# An antibody Fv against the Tol-pal system-associated acyl-CoA thioesterase

The target was the Tol-pal system-associated acyl-CoA thioesterase of Gammaproteobacteria, or possibly one domain of it. Its binding site spanned several strands and their adjoining loops, mixing hydrophobic and charged side chains. Every structure and every effect on binding here was computed, not measured.

Target sequence: MEQKIDTFELPIRVYYEDTDAGGIVYHSTYLNFMERARTEWLMAKGVNLNTHAATANEMFVVRKLEIEYLQPAYLCDDLVVRSSIIKRSRTRALFEQIIMRNDEVLTKGIVEIVALDVESRRPKALPKFF

Starting Fv: VH: EVQLQQSGPELVRPGASMKISCKASGYTFTSFSMNWVKQSHGKNLEWIGLIYPSIGDTSYNQKFKGKATLTVDKSSSTAYMELLSLTSEDSAVYYCARRPGNFRSRYALQYWGQGTTLTVSS VL: QAVVTQESALTTSPGETVTLTCRSSTGAVGDGHYANWVQEKPDHLFTGLIGGTNNRLPGVPARFSGSLIGDKAALTITGAQTEDEAIYFCALYYSDLYVFGGGTKLTVL

A model of the two together, with the target as the first chain:
Amino acid sequence: MEQKIDTFELPIRVYYEDTDAGGIVYHSTYLNFMERARTEWLMAKGVNLNTHAATANEMFVVRKLEIEYLQPAYLCDDLVVRSSIIKRSRTRALFEQIIMRNDEVLTKGIVEIVALDVESRRPKALPKFF
Amino acid sequence: EVQLQQSGPELVRPGASMKISCKASGYTFTSFSMNWVKQSHGKNLEWIGLIYPSIGDTSYNQKFKGKATLTVDKSSSTAYMELLSLTSEDSAVYYCARRPGNFRSRYALQYWGQGTTLTVSS
Amino acid sequence: QAVVTQESALTTSPGETVTLTCRSSTGAVGDGHYANWVQEKPDHLFTGLIGGTNNRLPGVPARFSGSLIGDKAALTITGAQTEDEAIYFCALYYSDLYVFGGGTKLTVL
Repeated sequence: MEQKIDTFELPIRVYYEDTDAGGIVYHSTYLNFMERARTEWLMAKGVNLNTHAATANEMFVVRKLEIEYLQPAYLCDDLVVRSSIIKRSRTRALFEQIIMRNDEVLTKGIVEIVALDVESRRPKALPKFF
Repeated sequence: EVQLQQSGPELVRPGASMKISCKASGYTFTSFSMNWVKQSHGKNLEWIGLIYPSIGDTSYNQKFKGKATLTVDKSSSTAYMELLSLTSEDSAVYYCARRPGNFRSRYALQYWGQGTTLTVSS
Repeated sequence: QAVVTQESALTTSPGETVTLTCRSSTGAVGDGHYANWVQEKPDHLFTGLIGGTNNRLPGVPARFSGSLIGDKAALTITGAQTEDEAIYFCALYYSDLYVFGGGTKLTVL
């Protein structure tokens, strides 16, 4: 029996800094939660983010992002960002990122990541761990 | 009161496909995933996968990928599991199950359907 | 390839305390496995009891408690009753995958 090896879950607590005056999470803050989850995903694969550009001559950038807001998150909510790869080509990976409160889906993101050569700034092959 | 009402028992031939239904009531259908579990030989339990009704997204136990397909009909608050290319090894009791609405226990399987017995025979 | 192991059968008497255990082949069971316990009564009547190691689900009698004991998850029934005769399954959560134990048949005589 094999588990889904690309799925990654990051717990996040909503703090004051994440919310507007009414205690509702800003629409842009969900992107930050998703970015944190992708960062943790990379680090779990062994990527050292402060040296990776220099040592591997590659960087990862978001090329396209689609976001669907279904329900709001509130101050002090306990959230989980669930991230998985749903499609991969030689130079691109498509992340599905779902933000949940308990078992309720609040926000869904589809995030396209491209590997770039740092010197040429052209697309390059994704590392095998994608 | 949360209720999960499953379709009745089925007797099918090898190679056929069949679909089990799970009608949910007593809660907001789109606020919870629907999980599916197989019980073999009257005892052994295996998690098959889940579906999030609000978005239709699924997650499968790798063992059942290609065997099971999970769908929902939001208008009738009904979840479905289709089993493909049936063999005698698919003979089992199948359940739908829902998680709780509490963060600390969020991965429990709290409410279960009554089970659907599938018999695959030649 | 995690395997979750439970006692196949245990016998107790009304009023006694009994503990069922749940072991993982991958190592010690911790809070990060979110151990949960379900009860199966005849005929195929499943009810969730415990989630997240020790969180009793609503409507579950107070005699049921969950814990970690050494390297295992545990379900303790304090003051067992005749209606507690059932099969008890544990499940551990491994990053988007449930793995069930084989179930413990509890007999209350």

Numbering ran sequentially along each chain, without an antibody scheme. Each mutant was made from, and compared with, the best design so far, called the parent sequence.

## CDR-H3 and neighbouring loops

The first mutant combined heavy-chain p.Ser54Leu and p.Phe103Met. Ser54 had grazed target Val105, while Phe103 had rested against target Asp78 and Val80 and made a backbone hydrogen bond to target Asn102. The pair was expected to reduce affinity sharply. No reliable pose emerged, though flexible methionine may have been a poor substitute for a flat ring.

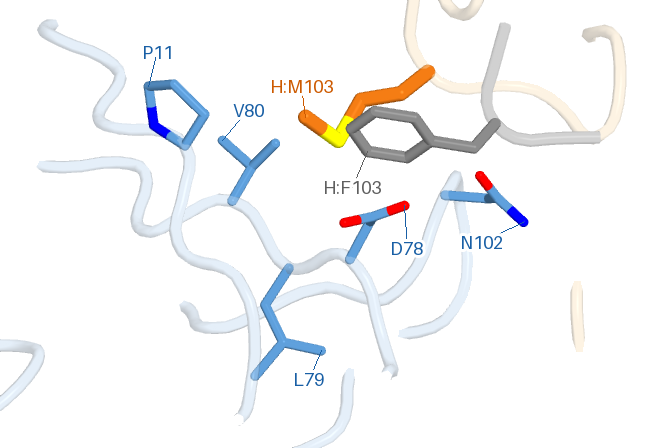
Heavy-chain p.Phe103Met near target Asp78, Val80 and Asn102, with the old side chain gray, the new one orange and target residues blue. Throughout, dashed lines are the polar contacts of just the one model drawn; some don't hold up in repeat predictions, and the text doesn't count them.

Heavy-chain p.Gly101Leu and p.Phe103Trp changed two residues that had both hydrogen-bonded through their backbones to target Asn102. A large reduction in affinity was predicted, and the Fv could not be placed with confidence. Added bulk at either position might have crowded the loop.

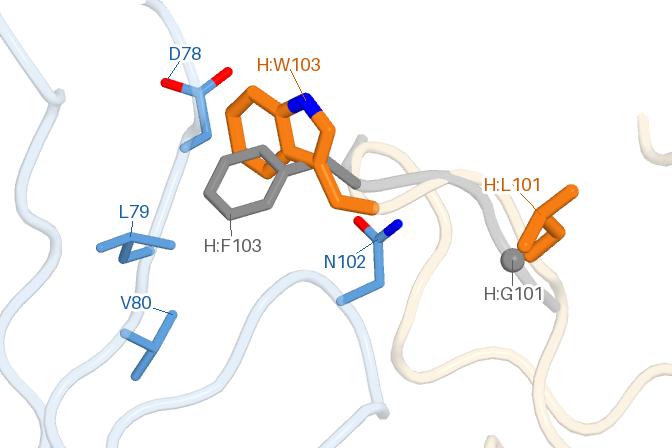
Heavy-chain p.Phe103Trp and p.Gly101Leu, laid onto the parent's pose, near target Asp78, Val80 and Asn102.

Heavy-chain p.Arg99Asn came with p.Gly101Asn. Arg99 had lain against target Asp103 in a salt bridge, and Gly101 had bonded to target Asn102. This mutant was expected to reduce affinity greatly. Its pose was uncertain, but neutral asparagine could not have kept the salt bridge.

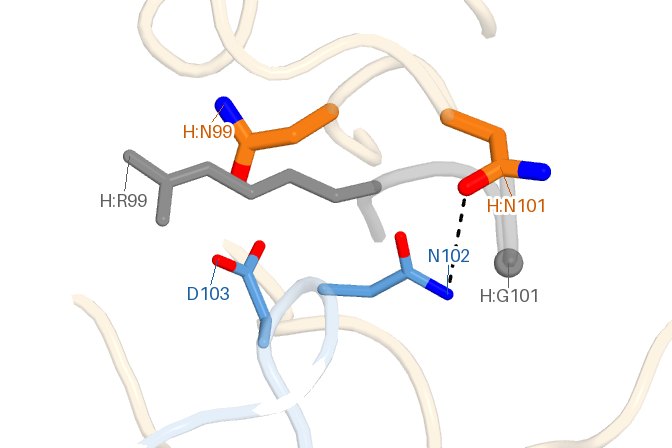
Heavy-chain p.Arg99Asn and p.Gly101Asn beside target Asn102 and Asp103.

Heavy-chain p.Asp57Glu was paired with p.Phe103Ala, which removed the ring from target Asp78 and Val80. Asp57 had formed a salt bridge with target Lys108, close to the like-charged target Glu96. The swaps were expected to reduce affinity. Glu57 reached target Lys4 as well as Lys108 but stayed near Glu96, and Ala103 held no lasting contact. Heavy-chain Tyr52 gained a hydrogen bond to target Arg82, while light-chain Tyr93 lost its bond to target Glu9 and light-chain Asp96 left target Thr7. The lost contacts probably outweighed the new ones.

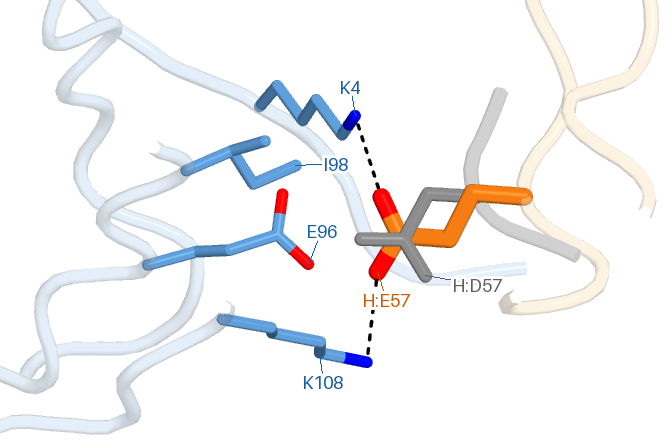
Heavy-chain p.Asp57Glu among target Lys4, Glu96, Ile98 and Lys108.

Heavy-chain p.Arg106Met and light-chain p.Tyr93Glu replaced an arginine lying on target Val80 and a tyrosine hydrogen-bonded to target Glu9. Together they were expected to reduce affinity severely. No dependable pose was found; one plausible cause was repulsion between the new glutamate and Glu9.

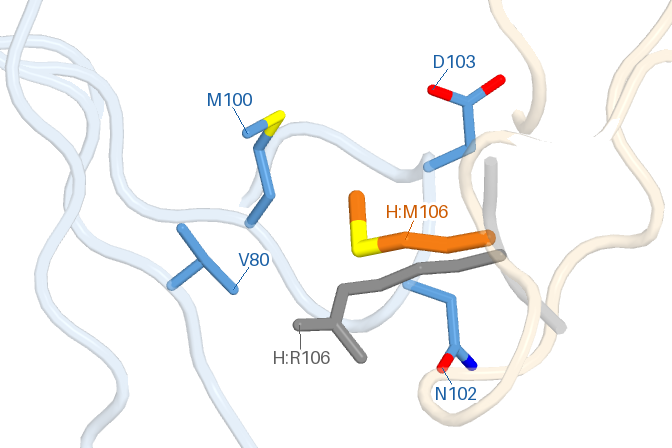
Heavy-chain p.Arg106Met near target Val80, Met100, Asn102 and Asp103.

## CDR-L3 and the heavy-chain loops

Heavy-chain p.Asn102Ser and p.Gln110Glu accompanied light-chain p.Asp96Asn. Heavy-chain Asn102 had only brushed the target's own Asn102, Gln110 had made no stable contact, and Asp96 had touched target Thr7 and formed a salt bridge with target Arg82. The trio was expected to enhance affinity and became the parent sequence. Asn96 stayed on Thr7 without the salt bridge, and the other two positions remained peripheral. Removing an acid near target Glu9 may have helped, but the contacts did not explain the gain or single out a swap.

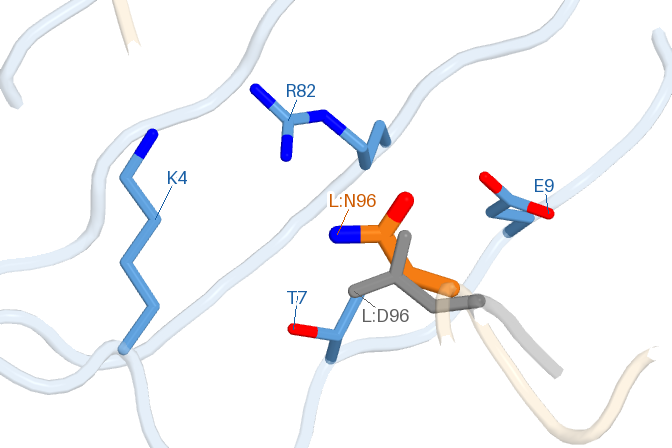
Light-chain p.Asp96Asn near target Lys4, Thr7, Glu9 and Arg82.

The next mutant carried heavy-chain p.Ser54Pro and p.Asp57Ser with light-chain p.Ser95Asp. Ser54 and Ser95 had skimmed target Val105 and Thr7, respectively, while Asp57 now paired with target Lys4, Arg82 and Lys108. Affinity was expected to fall steeply, and the binding mode was unresolved. Serine could not have maintained those salt bridges, and proline may have distorted CDR-H2.

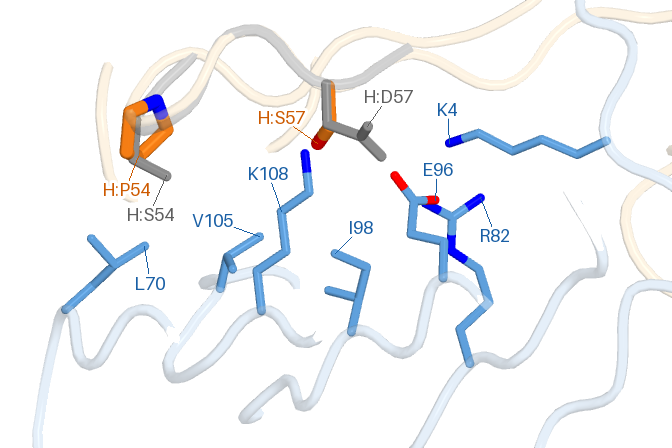
Heavy-chain p.Asp57Ser and p.Ser54Pro, laid onto the parent's pose, near target Lys4, Arg82, Val105 and Lys108.

Heavy-chain p.Phe32Tyr and p.Arg106Phe were tried with light-chain p.Asn96His. Phe32 had marginal contact with target Asp103, Arg106 lay on target Val80, and Asn96 on target Thr7. The combination was expected to reduce affinity markedly. Without a credible pose the cause stayed open, although the new rings at 106 and 96 may have fitted poorly.

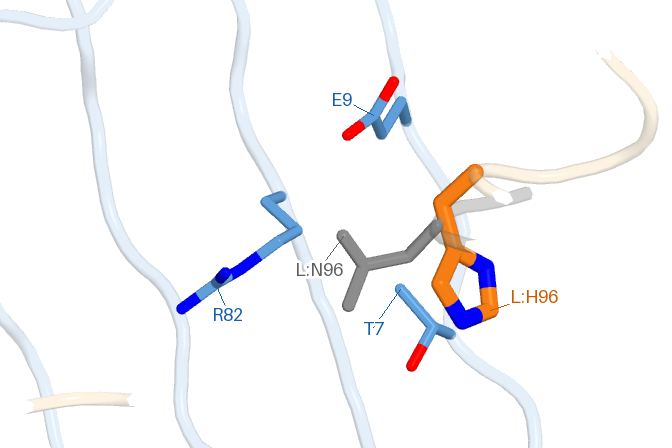
Light-chain p.Asn96His near target Thr7, Glu9 and Arg82.

Heavy-chain p.Tyr52Glu and p.Ser102Asp joined light-chain p.Ser95Arg. Tyr52 had covered target Met100 and Val105, whereas the serines had only glanced off target Asn102 and Thr7. Here the expectation was a large reduction in affinity, with no trustworthy pose. Exchanging an aromatic ring for a charge over a hydrophobic patch was a likely contributor.

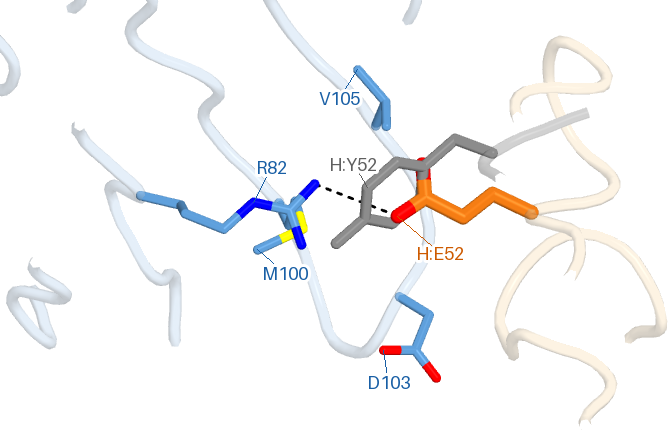
Heavy-chain p.Tyr52Glu near target Arg82, Met100, Asp103 and Val105.

Heavy-chain p.Phe103Leu altered the side chain on target Asp78 and Val80, while light-chain p.Asn96Asp restored the original acid beside target Thr7. These swaps were expected to reduce affinity substantially. Leu103 still touched both residues but lacked the backbone bond to target Asn102. Asp96 formed salt bridges with target Lys4 and Arg82, and heavy-chain Arg106 gained one with target Glu9. However, heavy-chain Asp57 and Thr58 both lost their hold on Lys4, even as Asp57 moved clear of target Glu96. The two aspartates may have competed for Lys4, and leucine may have matched the surface less well than a ring.

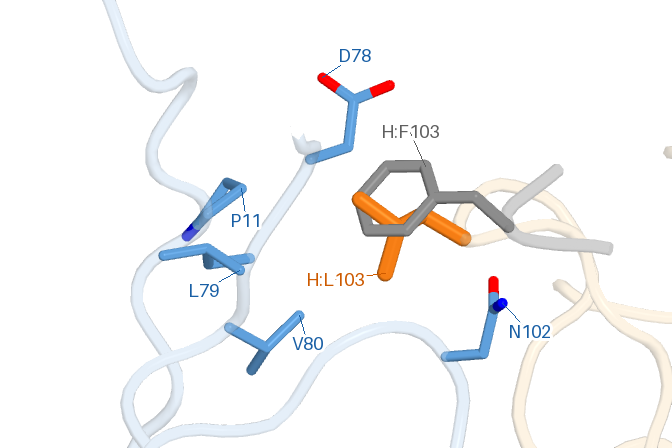
Heavy-chain p.Phe103Leu near target Pro11, Asp78, Val80 and Asn102.

## Contacts around target Glu9, Arg82 and Asp103

Heavy-chain p.Ser59Thr and p.Tyr107Arg were combined with light-chain p.Tyr93Pro. Ser59 was then in faint contact with target Arg82, and both tyrosines hydrogen-bonded to target Glu9, with Tyr93 also leaning on it. This set was expected to reduce affinity drastically and gave no convincing pose. Arginine's charge apparently could not make up for two lost tyrosines, and proline may have reshaped CDR-L3.

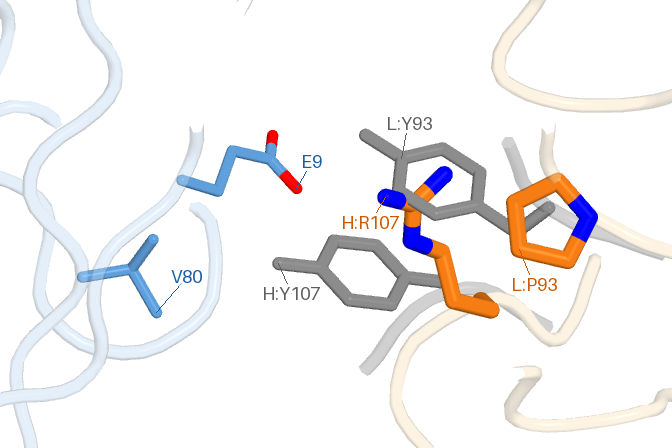
Heavy-chain p.Tyr107Arg and light-chain p.Tyr93Pro, laid onto the parent's pose, near target Glu9 and Val80.

Heavy-chain p.Tyr52Ser and p.Arg99Ile removed the ring on target Met100 and Val105 and the charge paired with target Asp103. Much reduced affinity was expected. The complex could not be modelled reliably, but serine was probably too small to cover the patch, and isoleucine offered the acid no partner.

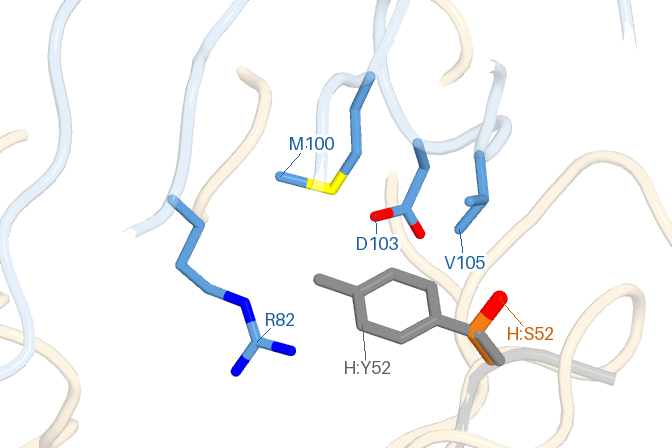
Heavy-chain p.Tyr52Ser, laid onto the parent's pose, near target Arg82, Met100, Asp103 and Val105.

Heavy-chain p.Ser59Asn and p.Arg99Leu changed the slight contact with target Arg82 and the salt bridge to target Asp103. The mutant was expected to reduce affinity by a wide margin, and its orientation was uncertain. Asparagine, isoleucine and leucine at 99 all lacked a positive charge, a possible common cause, although none was tried alone.

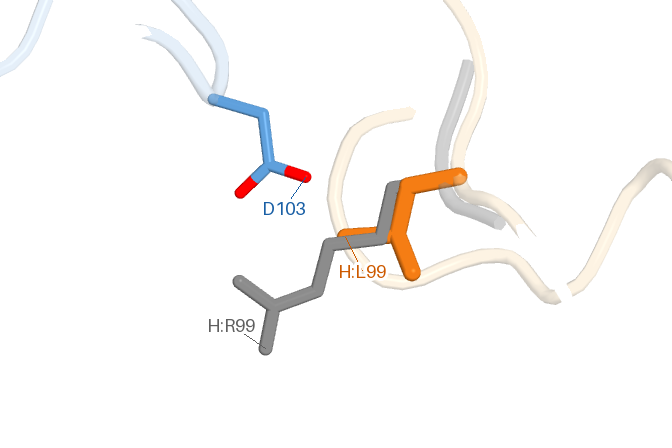
Heavy-chain p.Arg99Leu beside target Asp103.

## CDR-L3 and CDR-H1

Light-chain p.Ser95Asn and p.Asn96Thr both faced target Thr7, which Ser95 had grazed and Asn96 had rested on. They were expected to enhance affinity, and both passed into the parent sequence. Asn95 hydrogen-bonded to the Thr7 backbone, while Thr96 fitted against target Thr7, Glu9 and Arg82. Heavy-chain Tyr52 also reached Arg82, and heavy-chain Lys65 bonded to the backbone of target Lys4. Compact, neutral polar residues seemed to suit this spot between opposite charges, though neither swap was isolated.

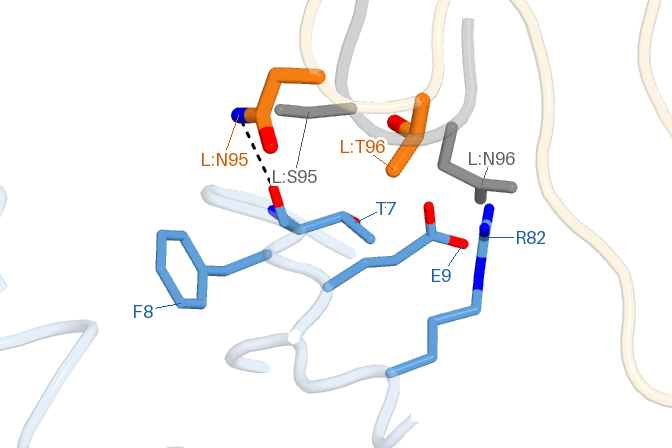
Light-chain p.Asn96Thr and p.Ser95Asn near target Thr7, Phe8, Glu9 and Arg82.

Heavy-chain p.Ser31Lys came with the reversion p.Glu110Gln. Ser31 had lain against target Glu104 with a backbone-to-backbone hydrogen bond, and Glu110 had no persistent contact. This mutant was expected to enhance affinity and replaced the parent sequence. Lys31 kept the same contacts without a salt bridge, and Gln110 still made none, so contacts did not account for the gain. Both swaps made the Fv more positive, which may have suited the acidic surface around Glu104.

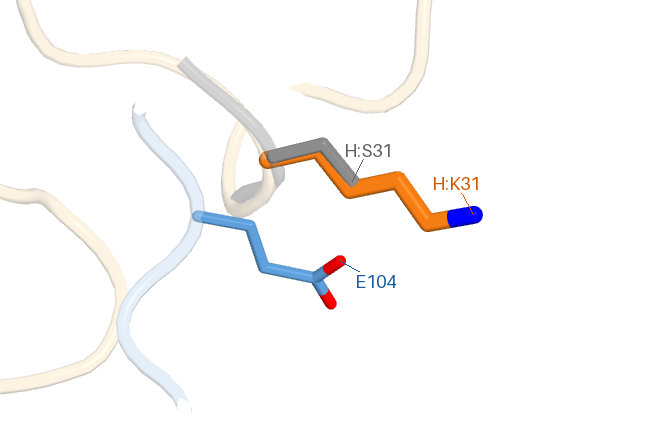
Heavy-chain p.Ser31Lys beside target Glu104.

## The overall interface

The best design carried heavy-chain p.Ser31Lys and p.Asn102Ser with light-chain p.Ser95Asn and p.Asp96Thr. Its interface was modelled with confidence, and it was expected to enhance affinity greatly over the starting Fv.

Final Fv: VH: EVQLQQSGPELVRPGASMKISCKASGYTFTKFSMNWVKQSHGKNLEWIGLIYPSIGDTSYNQKFKGKATLTVDKSSSTAYMELLSLTSEDSAVYYCARRPGSFRSRYALQYWGQGTTLTVSS VL: QAVVTQESALTTSPGETVTLTCRSSTGAVGDGHYANWVQEKPDHLFTGLIGGTNNRLPGVPARFSGSLIGDKAALTITGAQTEDEAIYFCALYYNTLYVFGGGTKLTVL

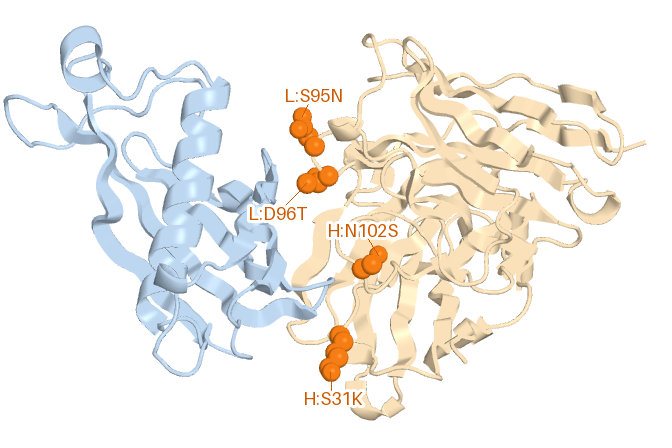
The whole final complex, with the target pale blue, the binder pale orange and the side chains that differ from the start as orange spheres.

## What the predictions favored

Because swaps always came in groups, each positional preference was an inference. On the heavy chain, the predictions favored an aromatic ring at 52 over target Arg82, Ile98, Met100 and Val105, and phenylalanine at 103, which ended up against target Pro11 and Asp78. They favored Arg99 opposite target Asp103, supported by hydrogen bonds from Ser33, along with Arg106 on target Val80, glycine at 101 and aspartate at 57 near target Lys4. Target Glu9 was best served by two tyrosines, heavy-chain Tyr107 and light-chain Tyr93.

At the edges, the predictions favored small, neutral polar residues at light-chain 95 and 96, and possibly a positive charge at heavy-chain 31. They argued against giving up the aromatic contacts, neutralizing heavy-chain 99, putting proline into the contact loops, or adding acids near target Glu9. Extra salt bridges did not guarantee better predicted affinity when established contacts were lost alongside them.